# Mutating a nanobody against the flagellar secretion chaperone FliS

Target, FliS from Bacillota: MLTGTPHQQNAALNQYRNTAVQTAAPEKLLLMLYDGAIRFLQQAIKAIESKKPNEAHQNIVKAQNIIVELTVTLNMDYPISHNLKSLYDFFFQHLVQANIKKDAKMIEDIVELLSDLRKTWEEAARIAKSQSHSGGAAGV

Starting nanobody, numbered sequentially along the chain: QVQLVESGGGLVRTGGSLRLSCAASGSSTNIIITKWYRQAPGLQREWIATIISDDLIDYASSVEGRFTGSRENEETVYLYLNNLEPEDTAVYYCEVFDLNGRKYYWGQGTQVTVSS

The two are predicted to dock like this:
């Protein structure tokens, strides 16, 4: 395993992509990644509120792994990808601090921002399907 | 501290158009997601749009097809209100989360009044 690198995460993401391409559209894979991150963070909030810091840590790290996958798959040829990278970098670092402090409110802020993104990507994907030749540039 | 200022509201006849703007000032420019809400007299605040970029926007069903959002830069977004109806009469607010300040900010609102 390369230290602190996305290479192992890229291999896992590539396997997910190969499976999802055979069974789901690319935009569905993106939404599934957002849903996974949100679910892990909601579980981390619950663990913090139940005074289970090890469970909270595990769930935060799982969400951070998904955020890394989102980041490394960005196509930086699209202008939106620079904004998304900045946002994903913020999510990762904010979660580092939330994990140190076991601060559920900081995690709630990330959940709301991820939910806004998820809903907006879902709308962009719906529009792209209806137009078939145009749509938002989904960076994954 | 970030200050948000909405502008562009006013009185317009049914079928008319307005352009609202949401401008952020007074801080570093780390604002990526901007949301628009409105509040009609006596009603709860209603989400109407989320604007990330010109290609990544979501609208409430009540305004889809009539309202169009755009982002000029980190500090400024627009909301184009077309085919306005009396039911669109409200105070329009924008909301951002400033990534540097780690806080939500709201503007003071801009009044839109649609006469018949």
């Amino acid at each position: 395993m390369l230290t602190g690198t996305p290479h192992q995460q890229n291999a896992a993401l590539n396997q997910y992509r190969n499976t999802a391409v055979q069974t789901a559209a690319p935009e569905k894979l993106l939404l599934m990644l957002y849903d996974g991150a949100i679910r892990f963070l909601q579980q981390a909030i619950k663990a913090i509120e139940s005074k289970k810091p090890n469970e909270a840590h595990q769930n935060i790290v799982k969400a951070q792994n998904i955020i890394v996958e989102l980041t490394v798959t960005l196509n930086m040829d699209y202008p939106i990808s620079h904004n998304l990278k900045s946002l994903y970098d913020f999510f990762f670092q904010h979660l580092v601090q939330a994990n140190i402090k076991k601060d559920a409110k900081m995690i709630e802020d990330i959940v709301e921002l991820l939910s806004d993104l998820r809903k907006t990507w879902e709308e962009a994907a719906r529009i792209a399907k209806s137009q078939s030749h145009s749509g938002g540039a989904a960076g994954v | 501290q970030v200050q948000l200022v909405e502008s562009g509201g006013g009185l317009v006849r049914t079928g008319g158009s307005l352009r609202l703007s949401c401008a952020a000032s007074g801080s570093s420019t780390n604002i990526i997601i901007t949301k628009w809400y409105r509040q009609a007299p006596g009603l709860q605040r209603e989400w109407i749009a989320t604007i990330i970029s010109d290609d990544l926007i979501d609208y409430a069903s009540s305004v889809e097809g009539r309202f169009t959002g755009s982002r000029e830069n980190e500090e400024t977004v627009y909301l184009y209100l077309n085919n306005l109806e009396p039911e669109d009469t409200a105070v329009y607010y924008c909301e951002v989360f400033d990534l540097n300040g780690r806080k939500y900010y709201w503007g003071q609102g801009t009044q839109v009044t649609v006469s018949s």

Nothing was measured in a lab: the structures are predictions, and each effect was judged from how a model rated the interface.

## CDR3 and CDR2 on the target's helices

The first candidate carried F97K in the nanobody's CDR3, and predicted affinity decreased sharply. F97 had rested against F90, D109 and L113 of FliS, whereas the lysine variant could not be placed with confidence. Trading an aromatic ring for a flexible, charged chain probably suited that largely hydrophobic patch poorly. The starting sequence remained the best design so far.

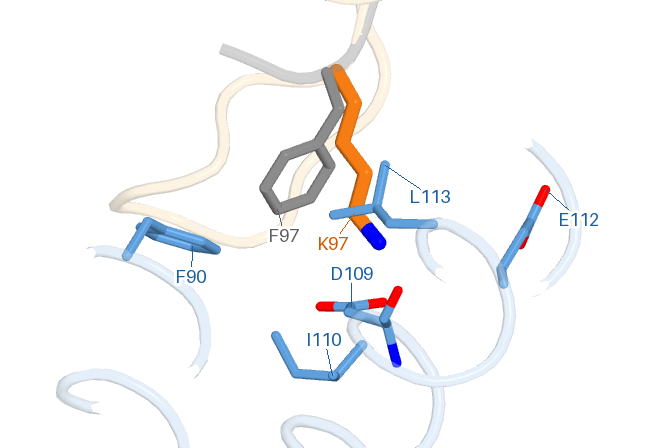
F97K is laid onto the earlier design's pose near target F90, D109 and L113, with the old side chain gray, the new one orange and the target's residues blue. The close-ups each come from a single predicted structure, whose polar contacts are dashed; some don't hold up in repeat predictions, and the text doesn't count them.

With D58S in CDR2 and R102K in CDR3 together, computed binding went up. D58 had formed a salt bridge with target K119, but also sat near the like charge of target E123. Serine gave up the bridge, packed against K119 and T120, and hydrogen bonded to T120. Binder position 102 moved from target H94 to F90.

Elsewhere, binder W47, L99 and Y104 gained packing on target K119, S86 and L113, respectively, while F97 left target D109 and Y104 lost its hydrogen bond to target E112. Relief of charge repulsion may have helped, but neither mutation was tested alone. Both were carried forward.

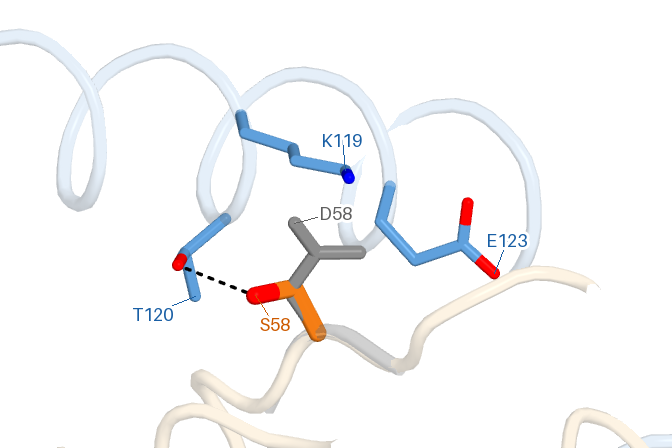
D58S is shown beside target K119, T120 and E123, with the old binder laid onto the new pose.

D54P, in CDR2, left predicted affinity about the same. Neither aspartate nor proline made a lasting contact with FliS, and the loop apparently tolerated the more rigid residue in this background. The mutation was not kept.

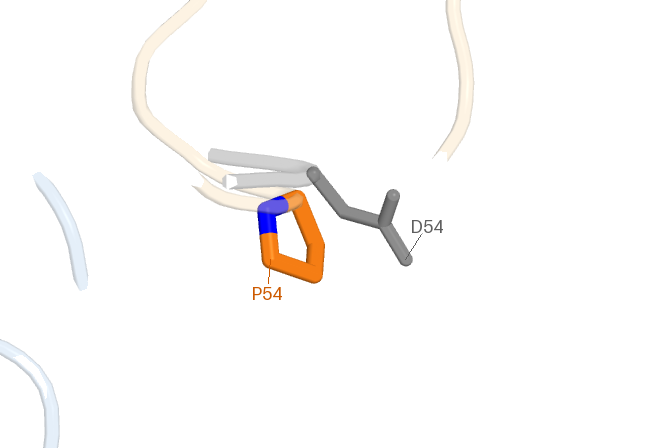
D54P is shown with no target residue close enough to be drawn.

The next candidate, F97H, was far less likely to bind, by the model. The phenylalanine had packed on target F90 and L113, and with histidine there was no reliable pose. Histidine is also aromatic, but smaller and more polar, so a ring alone did not seem to be enough.

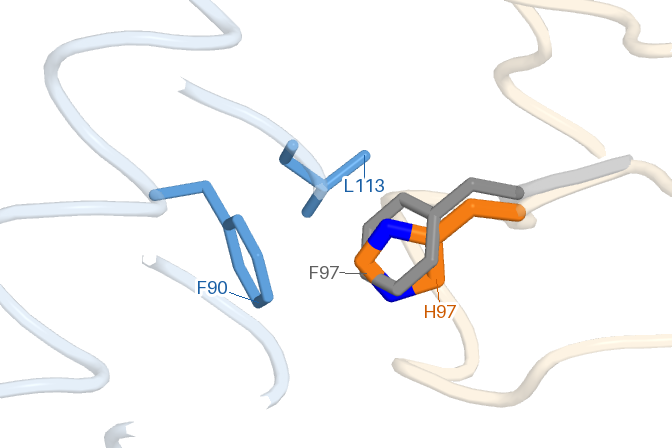
F97H is laid onto the earlier design's pose beside target F90 and L113.

For F97T the predicted effect was negative. Again the model could not confidently dock the nanobody. A short, polar threonine presumably could not cover target F90 and L113 as phenylalanine had, though the contacts did not explain why it cost less than histidine. F97 stayed.

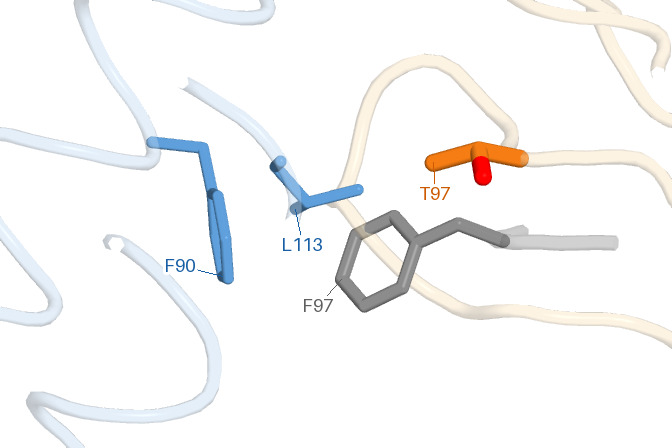
F97T is shown next to target F90 and L113.

L99S, also in CDR3, sent computed binding down steeply. The leucine had lain across target S86, L87 and F90, and the serine variant had no dependable pose. The likely cause was the loss of nonpolar surface from the patch that binder F97 shared.

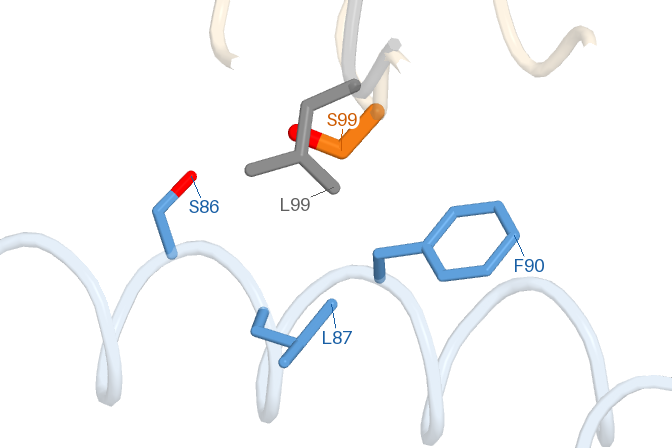
L99S is shown with target S86, L87 and F90.

When L99S was paired with Y104M, predicted affinity was about level with the best design so far. S99 held no consistent contact, M104 only grazed the target L113 on which tyrosine had packed, and the nanobody shifted. Since L99S alone had been so costly, Y104M evidently offset it, perhaps by allowing a placement less dependent on the leucine. The contacts did not show what made up the loss, and neither mutation was retained.

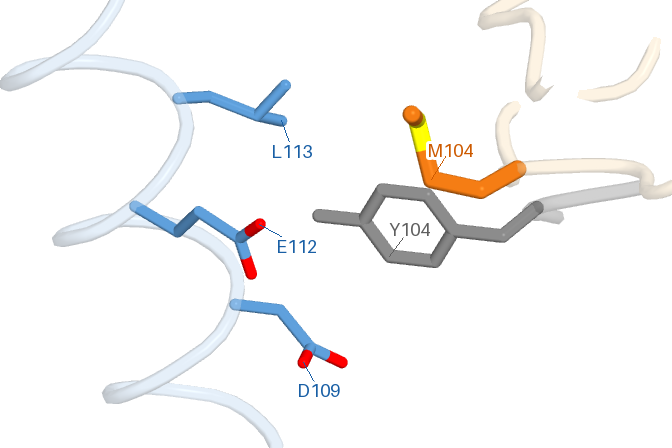
Y104M is shown near target D109, E112 and L113.

Back in CDR2, S58Y decreased predicted affinity. Tyrosine packed on target K119, T120 and E123, but the serine's hydrogen bond to T120 disappeared, as did the contact between binder W47 and target K119. The extra bulk seemed a poor exchange for a small, well-placed hydroxyl, and S58 was kept.

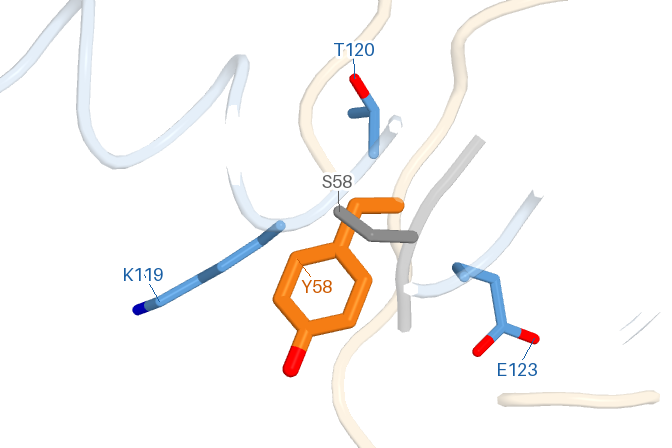
S58Y is shown against target K119, T120 and E123.

## CDR1 and the CDR2 loop

I32V, in CDR1, made the nanobody more likely to bind, by the model. Isoleucine had packed on target N83, while valine merely brushed target L87. Meanwhile, binder S53 gained a contact with target I80. Removing one carbon may have let the neighboring CDR2 settle closer, since the valine itself offered little. This candidate became the best design so far.

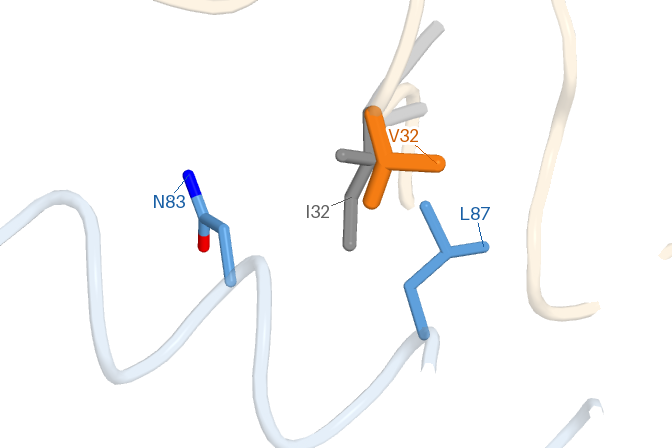
I32V is shown near target N83 and L87.

The predicted effect of combining S53D and S58D was negative. S53 had packed on target I80, and S58 had hydrogen bonded to T120 while touching E123. The variant bound in a different pose, with D53 just reaching target R39 and D58 against target L29 and M32. Carboxylates beside nonpolar I80 and acidic E123 may have disfavored the earlier placement, although their separate effects were unknown. Both serines stayed.

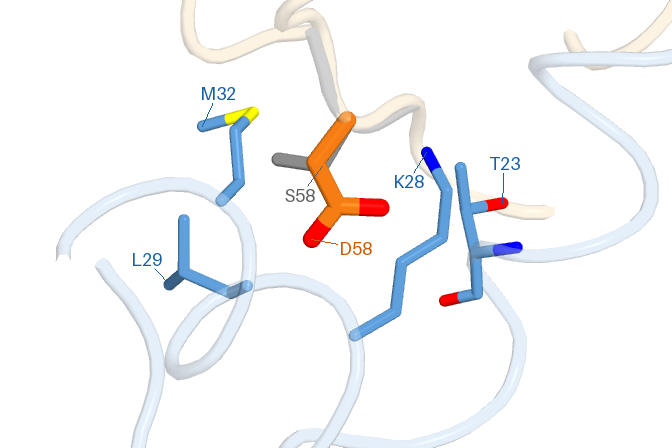
S58D is shown near target K28, L29 and M32, with the old binder laid onto the new pose.

D54P came up again, now on the design carrying V32, and computed binding went down. As before, neither residue touched FliS consistently, so the contacts gave no explanation. Possibly proline's backbone restriction mattered more once the adjacent binder S53 rested on target I80. It was not adopted.

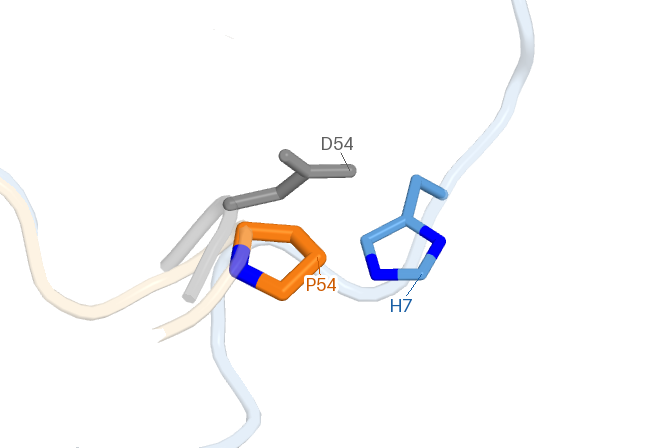
D54P is shown with target H7, with the old binder laid onto the new pose.

## CDR3 beside the target's acidic residues

With Y104K, predicted affinity increased. In the best design so far, the tyrosine had packed on target E112 and L113 and hydrogen bonded to target D116. Lysine gave up that hydrogen bond but formed a salt bridge with E112 and still packed on L113. Its hydrocarbon stem and positive tip probably suited a spot where a leucine adjoins acidic residues. K104 was carried forward.

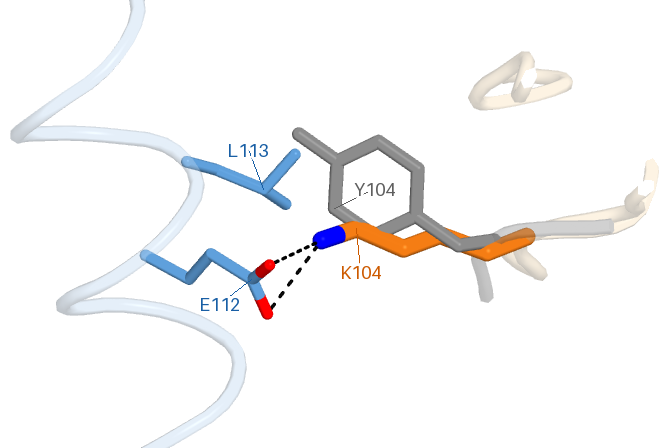
Y104K is shown beside target E112 and L113, with the old binder laid onto the new pose.

## CDR2 and CDR3 contacts around target I80, L87 and W121

D55L, in CDR2, made binding less likely, by the model. The aspartate had only skimmed target A11, whereas leucine packed on target Q15. That added contact brought no benefit, perhaps because it put a greasy side chain in polar surroundings. D55 was retained.

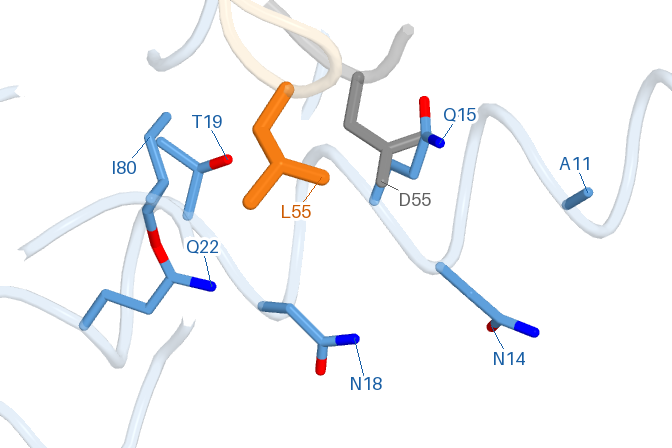
D55L is shown among target residues including A11, N14, Q15 and N18.

A candidate with S58T and L99K had a strongly negative predicted effect. S58 had hydrogen bonded to target T120 and L99 had covered target S86, L87 and F90, but no trustworthy pose emerged for the variant. A charge on the hydrophobic patch was the more obvious suspect, though the threonine's share could not be separated out. Both mutations were dropped.

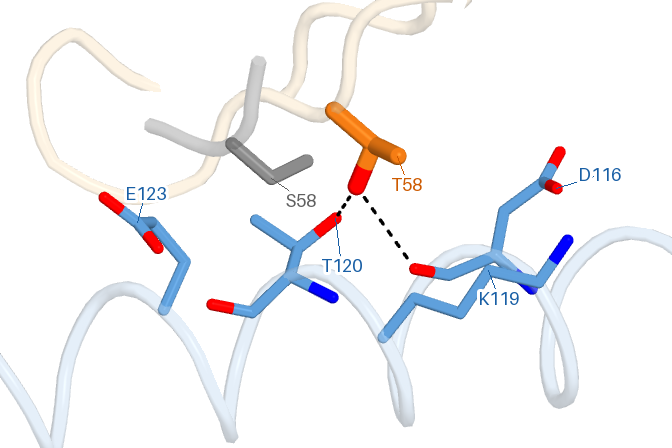
S58T is shown with target D116, K119, T120 and E123.

Computed binding fell a long way with S53L and L99A. The model could no longer settle on a placement, where S53 had previously met target I80 and L99 had met S86, L87 and F90. Alanine may have been too small to cover that patch, leucine may have crowded I80, or both. Neither was kept.

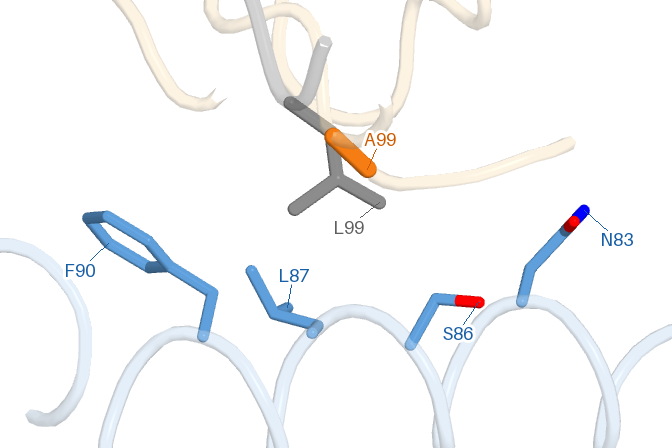
L99A is shown near target N83, S86, L87 and F90.

L56Q, in CDR2, brought a large decrease in predicted affinity. Leucine had packed on target I80, T120 and W121, and glutamine kept only W121. Binder I52 picked up a contact with W121, but S53 lost its own with I80. A polar amide apparently could not replace leucine between these mostly hydrophobic side chains, so L56 stayed.

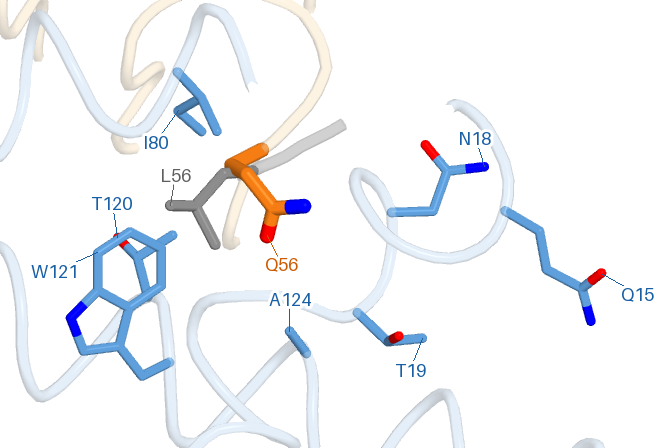
L56Q is shown among target residues including I80, T120 and W121.

## The interface as a whole

The best design overall carried I32V, D58S, R102K and Y104K. Its predicted affinity was far higher than that of the starting nanobody, and its interface was modelled with confidence.

Its sequence: QVQLVESGGGLVRTGGSLRLSCAASGSSTNIVITKWYRQAPGLQREWIATIISDDLISYASSVEGRFTGSRENEETVYLYLNNLEPEDTAVYYCEVFDLNGKKKYWGQGTQVTVSS

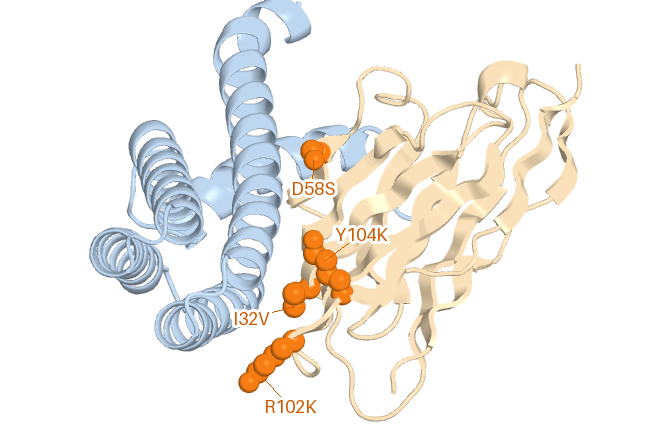
The whole final complex is shown with the target pale blue, the binder pale orange and the side chains that differ from the start as orange spheres.

The predictions favor a binder that covers two hydrophobic patches on the FliS helices. One, formed by target L87, F90 and L113, took phenylalanine at binder position 97 and leucine at 99. The other, around target I80 and W121, took leucine at binder position 56, with S53 alongside. Between them, binder I33 and I52 packed on target L117, though neither was varied.

Around that core, the predictions favor compact residues and matched charges: valine at binder position 32, serine at 58 to hydrogen bond with target T120, and lysine at 104 to pair with target E112. The unmutated binder K35 and E64 formed salt bridges with target D116 and R126. Binder K102 rested on target F90, but its benefit was never separated from that of S58.

The model argues against polar or charged replacements at binder positions 56, 97 and 99, with L99S tolerated only alongside Y104M in a shifted pose. It also disfavors a bulky tyrosine at 58, aspartates at 53 and 58 together, and leucine at 55. Proline at 54 was neutral at best, even though that position made no lasting contact with FliS.